Mutations at the interface of an antibody Fv with mouse MsrB3

The target is the MsrB domain of mouse mitochondrial methionine-R-sulfoxide reductase B3. Its site consists largely of loops, with contributions from helix and strand residues.

Target sequence: QQELRKRLTPLQYHVTQEKGTESAFEGEYTHHKDPGIYKCVVCGTPLFKSETKFDSGSGWPAFHDVISSEAIEFTDDFSYGMHRVETSCSQCGAHLGHIFDDGPRPTGKRYCINSASLSFTPA

Starting Fv: VH: EVQLVQSGAEVKKPGSSVKVSCKASGYDITFDDMHWVRQAPGQGLEWIGEISPYKGKTNYNQKFKDRATLTVDKSTSTAYMELSSLRSEDTAVYYCARDHSGMDIGALLAIWGQGTLVTVSS VL: DIQMTQSPSSVSASVGDRVTITCKASQGISKNVAWYQQKPGKSPKLLIYAANNRASGVPSRFSDSGSGTDFTLTISSLQPEDFATYFCQQAYSERVTFGGGTKVEIK

Co-folded model of the target and the binder:
């Protein structure tokens, strides 16, 4: 954990380790459209393909599907008087964001993800 | 447990400035956006602006951008709103409000301060 | 800026009545709307957002609906504690705007 504080920016640490959320429209990948693979910034696990990214208008990167069903864990989140479903990296537990049922076909899902939880490898 | 406590009421003359404080407790002020909203007597809510303390980025309602200054002192967990060149129509209750950074929608103002009455009269 | 036109400006109603408040955005804002309740002398309180996501402790008689430009807050059976002013808010753009408010008064 001390090593993570040195390796990660304060925002990356806050988001991934403290379940924080970056400010809307400020994330590096909110409007990012390059082909490639989005990975967990903490452990490098592949999480999303660029082909599943869509513009949700939400202020955060959004994906309609995960790269593999085992990549992400889901946890009920009752914080702030709301019920949401948290998404986290299955390999290292890093907080990523939340999943919603208002996404586009084919999945109907919107994985709403902090840019601070992601790194990107171009195609 | 999360609370925003604002400074007390102020009476100001036209042309002067006011600086309202908003002390946050129960969370780390560094990573959540803080909004400022005002309400003139008997009127609706008017957004003044927001500050994202981590990067210090501010975003203002165009109406206020030349007169309002939003700052945060992270060491005291206190946000400030300063409004200059006061006029009688600036008489209002001023609120700070914490943006709930939840990704459901953009700004979602879940926690509000108690409000600070600023009265501008000659 | 995205303008939120809220109507009616006031409504006079009795306990048990169904109350409907509307808000119209000047452009499409998806479901990016929140509703606040404010009682006299108090700060606004987040009530409901993004199509039926009620804040903690908010009774099920409160619901909202809409997408795009037209949004509705409904109180299915008005209770004495519901006499208050209600505001819609959009947060689709970086610049927050509120509707003008609807005062719900006892008849």
């Amino acid at each position: 954990q001390q090593e993570l504080r040195k390796r990660l920016t304060p925002l990356q640490y806050h988001v991934t380790q403290e379940k924080g959320t970056e400010s809307a429209f400020e994330g590096e990948y909110t409007h990012h459209k390059d082909p490639g693979i989005y990975k967990c910034v903490v452990c490098g696990t592949p999480l999303f393909k660029s082909e599943t990214k869509f513009d949700s208008g939400s202020g955060w990167p959004a994906f309609h599907d995960v790269i593999s069903s085992e990549a992400i864990e889901f946890t009920d989140d009752f914080s702030y008087g709301m019920h949401r479903v948290e998404t986290s990296c299955s390999q290292c537990g890093a907080h990523l964001g939340h999943i919603f049922d208002d996404g586009p076909r084919p999945t109907g899902k919107r994985y709403c993800i902090n840019s601070a939880s992601l790194s990107f490898t171009p195609a | 447990e999360v609370q925003l406590v604002q400074s007390g009421a102020e009476v100001k003359k036209p042309g002067s400035s006011v600086k309202v404080s908003c002390k946050a407790s129960g969370y780390d002020i560094t990573f959540d956006d803080m909004h400022w909203v005002r309400q003139a007597p008997g009127q609706g809510l008017e957004w003044i602006g927001e500050i994202s303390p981590y990067k210090g980025k501010t975003n203002y309602n165009q109406k206020f951008k030349d007169r309002a200054t939003l700052t945060v002192d992270k060491s005291t967990s206190t946000a400030y709103m300063e409004l200059s060149s006061l006029r009688s129509e600036d008489t209002a209750v001023y609120y700070c409000a914490r943006d709930h950074s939840g990704m459901d929608i953009g700004a979602l103002l879940a926690i509000w301060g108690q409000g600070t009455l600023v009265t501008v009269s000659s | 800026d995205i303008q939120m036109t809220q109507s009616p400006s006031s409504v006079s109603a009795s306990v048990g009545d169904r109350v409907t408040i509307t808000c119209k955005a000047s452009q499409g804002i998806s479901k990016n709307v929140a509703w606040y309740q404010q009682k006299p002398g108090k700060s606004p309180k987040l009530l409901i957002y993004a199509a039926n996501n009620r804040a903690s402790g908010v009774p099920s008689r409160f619901s909202d609906s809409g997408s795009g430009t037209d949004f509705t807050l409904t109180i299915s059976s008005l209770q004495p504690e519901d006499f208050a002013t209600y505001f819609c808010q959009q947060a689709y753009s970086e610049r927050v705007t509120f509707g003008g408010g609807t005062k719900v008064e006892i008849k």

Numbering is sequential along each chain. Antibody residues are marked VH or VL, and unmarked residues belong to the target. All structures and effects are computational predictions without experimental confirmation.

1. Mutating VH lysine 57 to tyrosine, serine 101 to tyrosine, methionine 103 to threonine and glycine 106 to leucine is predicted to be unfavorable for binding. In the parent sequence, VH Met103 of CDR-H3 sits against Thr21, Trp60, Gly97, Cys112, Ile113 and Asn114. Small, polar threonine may fill this pocket poorly, but the mutant cannot be placed reliably, leaving the cause uncertain.

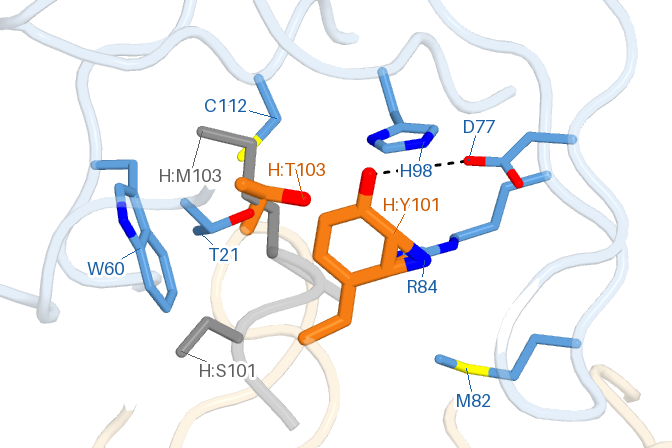
VH methionine 103 to threonine and serine 101 to tyrosine near Thr21, Trp60 and Cys112, with old side chains gray, new ones orange and target residues blue. Here and below, any dashes link polar atoms that lie close in one sampled model; the discussion ignores those that don't recur across predictions.

2. The mutant with VH glycine 102 to isoleucine and methionine 103 to leucine is a better predicted binder than the parent sequence. VH Ile102 rests on Tyr80, while VH Leu103 occupies the Trp60 pocket, reaches His98 and takes over the backbone hydrogen bond to Arg84 from VH Gly102. VH Asp104 gains a salt bridge with Arg110, and VH Ile105 meets Met82. The whole loop may therefore fit better. Both mutations are kept.

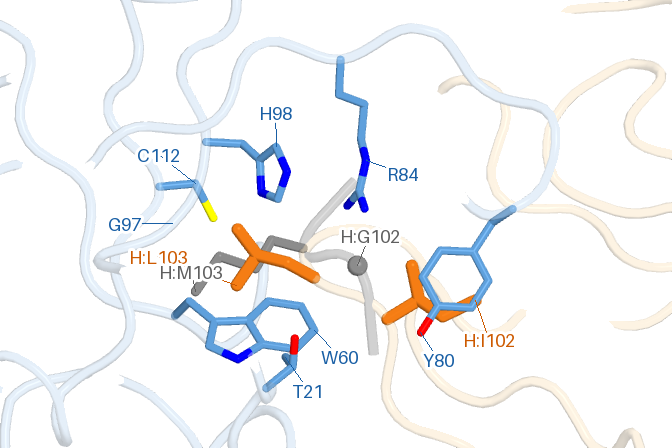
VH methionine 103 to leucine and glycine 102 to isoleucine, with Trp60, Tyr80 and Arg84.

3. Changing VH lysine 57 to arginine and aspartate 104 to valine gives a mutant expected to perform worse than the parent sequence. VH Arg57 still touches Glu26. VH Val104 retains contact with Phe100 but cannot pair with Arg110, a plausible source of the decline.

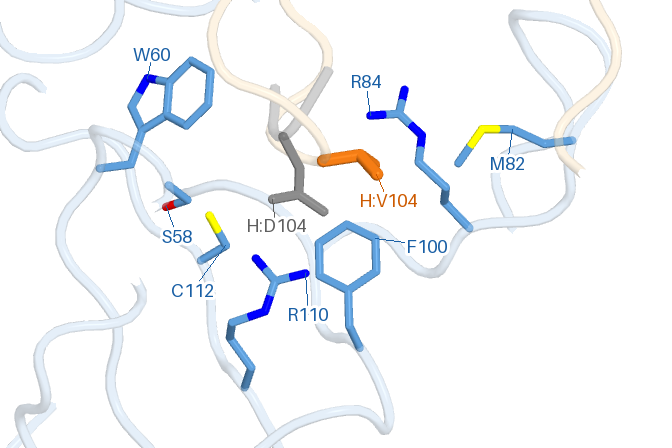
VH aspartate 104 to valine, with Phe100 and Arg110.

4. Mutating VH serine 52 to leucine, lysine 55 to tyrosine, lysine 57 to arginine and isoleucine 102 to leucine is roughly neutral for predicted binding. In CDR-H2, VH Leu52 trades a hydrogen bond to Glu26 for packing, VH Tyr55 lies against Leu11, Ser23 and Glu26, and VH Arg57 pairs with Glu26. VH Leu102 stays on Tyr80, but CDR-H3 loses its Arg84 bond and a Met82 contact. Gains and losses may cancel, and the parent sequence stands.

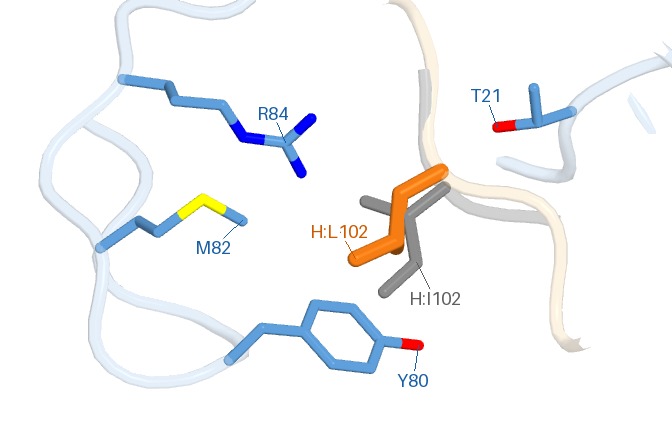
VH isoleucine 102 to leucine, with Tyr80 and Met82.

5. The mutant with VH aspartate 33 to arginine, serine 101 to alanine, isoleucine 102 to lysine and leucine 103 to isoleucine is a worse predicted binder than the parent sequence. VH Arg33 gains a salt bridge with Glu26. However, VH Ile103 loses Thr21 and Gly97, VH Lys102 brings charge beside Tyr80, and VH His100 loses contact with that tyrosine. A poorer CDR-H3 fit may outweigh the new charge pair.

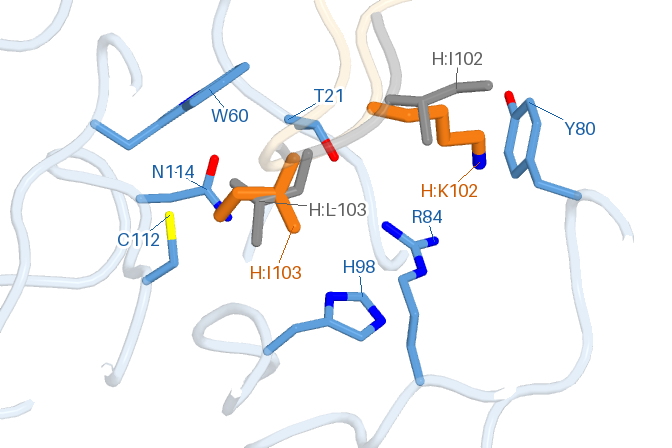
VH leucine 103 to isoleucine and isoleucine 102 to lysine, with Trp60 and Tyr80.

6. With VH serine 52 to aspartate and serine 101 to glycine, the Fv is expected to perform far worse than the parent sequence. The serines hydrogen-bond to Glu26 and touch Thr21, respectively. No dependable complex emerges for the mutant, so repulsion from Glu26 and a looser CDR-H3 are only possibilities.

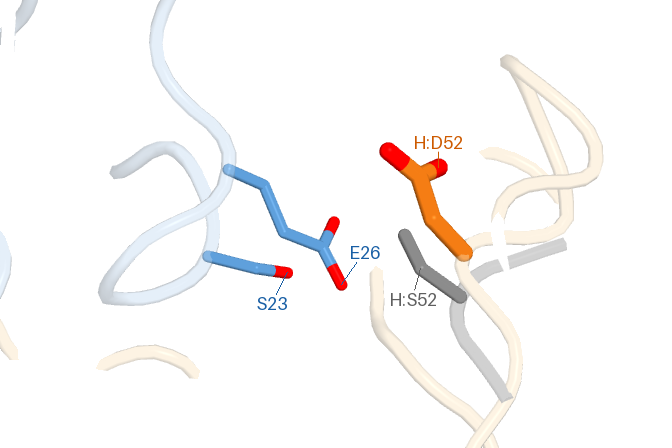
VH serine 52 to aspartate, with Ser23 and Glu26.

7. Mutating VL asparagine 53 to tryptophan and serine 93 to tryptophan is about neutral for computed binding. VL Trp53 extends the Met82 contact to Tyr80 and Gly81 and bonds to the Tyr80 backbone, while VL Tyr49 loses its own bond there. VL Trp93, like the serine, only grazes Phe25. The added bulk seems mainly to exchange contacts and is not kept.

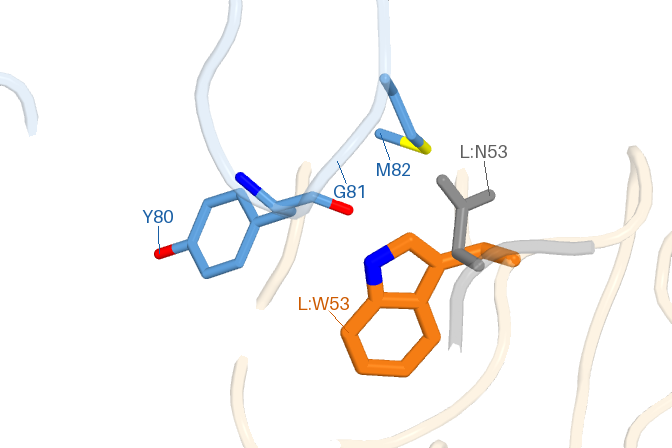
VL asparagine 53 to tryptophan, with Tyr80, Gly81 and Met82.

8. The VH serine 52 to tyrosine mutant is a better predicted binder than the parent sequence. A hydrogen bond to Glu26 gives way to packing against Ser23 and Glu26. VH Lys57 now forms a salt bridge with Glu26, which no longer lies close to acidic VH Asp33. The ring probably helps through both surface coverage and better charge pairing around it. The mutation is carried forward.

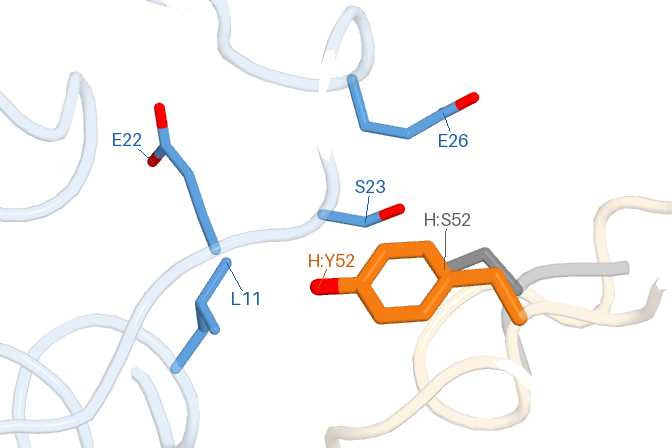
VH serine 52 to tyrosine, with Ser23 and Glu26.

9. With VH lysine 55 to tyrosine and leucine 103 to proline, predicted performance falls far below that of the parent sequence. VH Tyr55 gives up the lysine's salt bridge and hydrogen bond to Glu26. VH Pro103 no longer reaches Gly97 or His98 and loses the backbone bond to Arg84. Weakening both regions at once may explain the large drop.

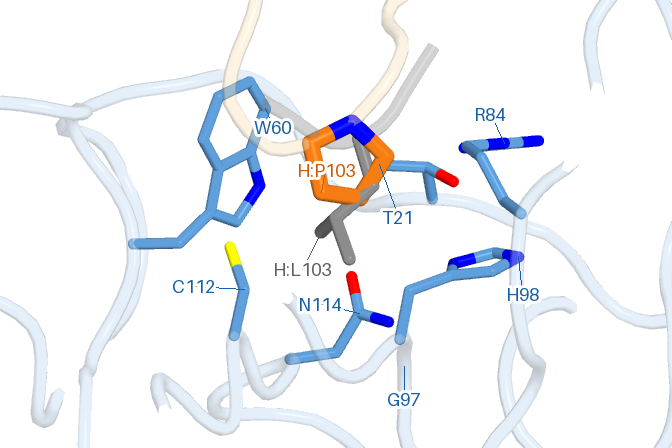
VH leucine 103 to proline, with Trp60, Arg84 and His98.

10. Mutating VH tyrosine 54 to valine and VL asparagine 53 to phenylalanine is predicted to be strongly unfavorable for binding. VH Tyr54 covers the helical residues Pro10 and Leu11, whereas valine makes no lasting contact, and VH Phe31 also loses Leu11. VL Phe53 keeps Met82 and adds Gly81. Uncovering the hydrophobic helix patch is a plausible cause, although neither mutation is tested alone.

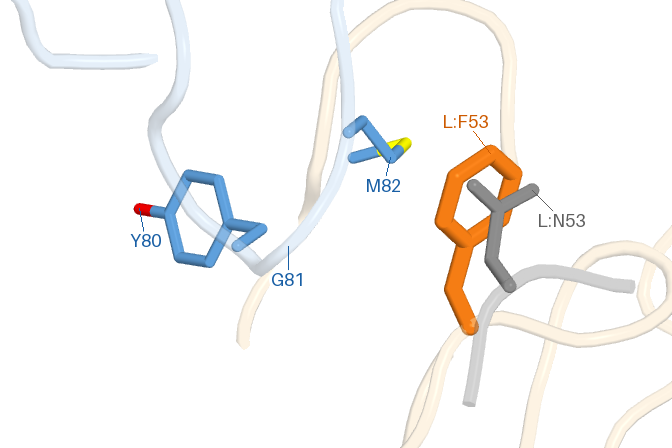
VL asparagine 53 to phenylalanine, with Gly81 and Met82.

11. The mutant with VH aspartate 33 to lysine, lysine 57 to arginine, serine 101 to asparagine and glycine 106 to proline is a better predicted binder than the parent sequence. In CDR-H1, VH Lys33 exchanges a Ser23 hydrogen bond for one to the Ala24 backbone and pairs with Glu26, while VH Arg57 preserves its position's salt bridge. VH Asn101 shifts from Thr21 to bond with Ser23. VH Pro106 meets Ala24, Phe25 and Trp60, where glycine had no stable contact. Charge complementarity and added packing may both contribute, despite loss of the Arg84 bond. All four mutations are kept.

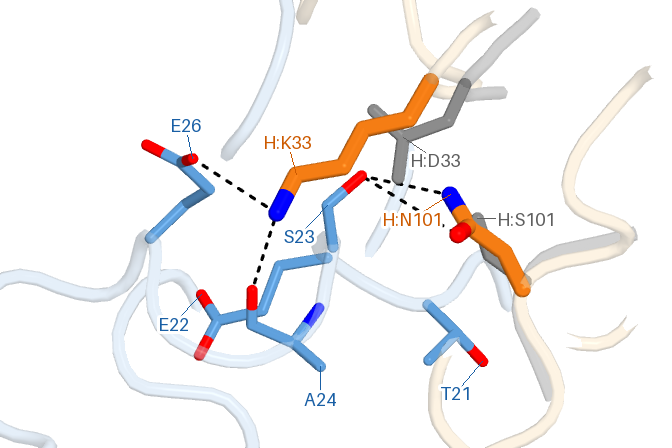
VH aspartate 33 to lysine and serine 101 to asparagine, with Ser23, Ala24 and Glu26.

12. The VL alanine 91 to threonine mutant is expected to perform on par with the parent sequence. Neither side chain at this CDR-L3 position consistently reaches the target, and new hydrogen bonds from CDR-H3 to Tyr80 and Thr21 bring no evident benefit. Alanine stays.

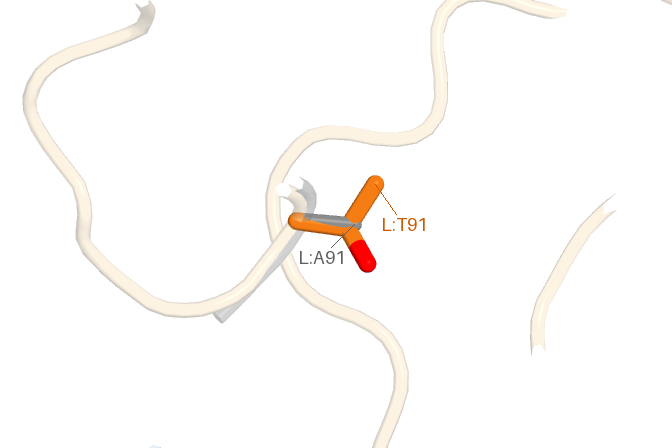
VL alanine 91 to threonine, with no target residue near enough to show.

13. Mutating VH arginine 57 to histidine and aspartate 104 to phenylalanine is unfavorable for modelled binding. VH His57 replaces the Glu26 salt bridge with a hydrogen bond, and VH Lys55 loses its bridge too. VH Phe104 leaves Arg110 and spreads into the Trp60 pocket, where VH Leu103 loses Thr21. The broader packing apparently cannot replace the charge pairs.

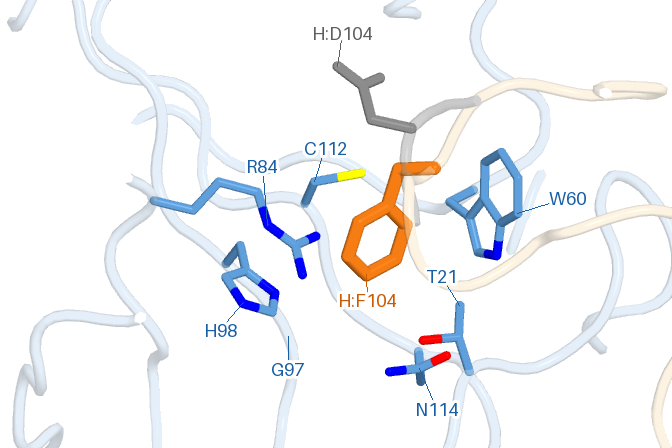
VH aspartate 104 to phenylalanine, with Thr21, Trp60 and His98.

14. The mutant with VH arginine 57 to aspartate, isoleucine 102 to methionine and aspartate 104 to leucine, plus VL tyrosine 49 to lysine, is a far worse predicted binder than the parent sequence. VH Asp57 confronts Glu26 with a like charge, and VH Leu104 forfeits the Arg110 salt bridge. VH Met102 extends to Lys19, Gly20 and Thr21, while VH Leu103 loses Thr21, Trp60 and Gly97. VL Lys49 touches Met82 instead of bonding to Tyr80. Charge mismatch and a shifted CDR-H3 probably act together.

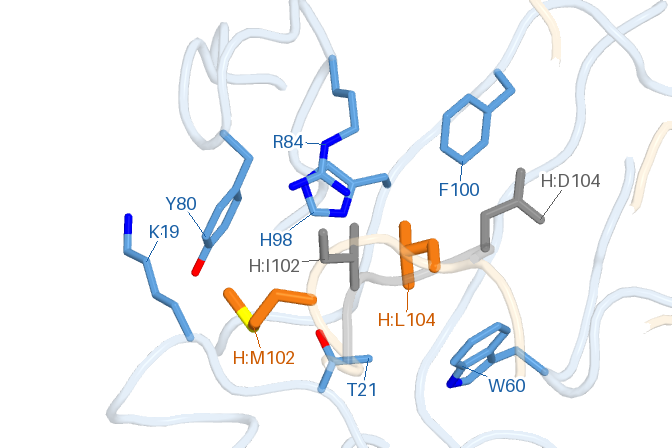
VH isoleucine 102 to methionine and aspartate 104 to leucine, with Trp60, Tyr80 and Phe100.

The best design is mutant 11, which inherits the mutations of mutants 2 and 8. Its interface is confidently modelled, and it is predicted to bind far better than the starting Fv.

Final Fv: VH: EVQLVQSGAEVKKPGSSVKVSCKASGYDITFDKMHWVRQAPGQGLEWIGEIYPYKGRTNYNQKFKDRATLTVDKSTSTAYMELSSLRSEDTAVYYCARDHNILDIPALLAIWGQGTLVTVSS VL: DIQMTQSPSSVSASVGDRVTITCKASQGISKNVAWYQQKPGKSPKLLIYAANNRASGVPSRFSDSGSGTDFTLTISSLQPEDFATYFCQQAYSERVTFGGGTKVEIK

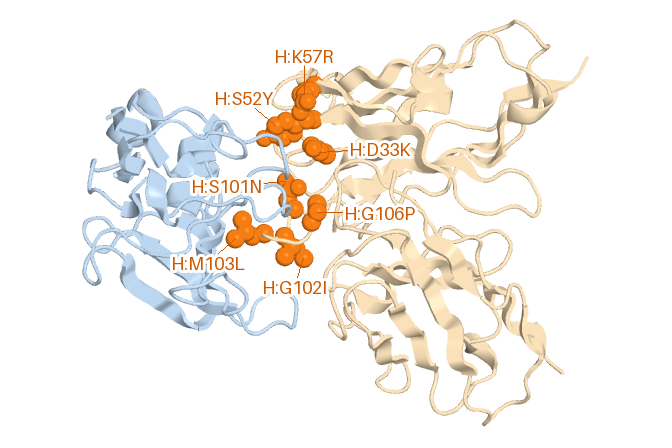
The final complex, with the target pale blue, the Fv pale orange and mutated side chains as orange spheres.

The predictions favor basic side chains at VH 33, 55 and 57 around Glu26, together with tyrosine at VH 52, the only gain traced to a single mutation. They also favor retaining aromatic VH Phe31 and VH Tyr54 over Pro10 and Leu11. The preferred CDR-H3 combines polar VH Asn101 at Ser23, hydrophobic VH Ile102 on Tyr80, VH Leu103 in the Trp60 pocket, acidic VH Asp104 opposite Arg110 and VH Pro106 against Phe25. The VL mutations tried show no predicted advantage. On evidence from combined mutations, the changes to avoid are acids beside Glu26, a small residue at VH 54, beta-branched residues or proline at VH 103, and hydrophobic replacements for VH Asp104.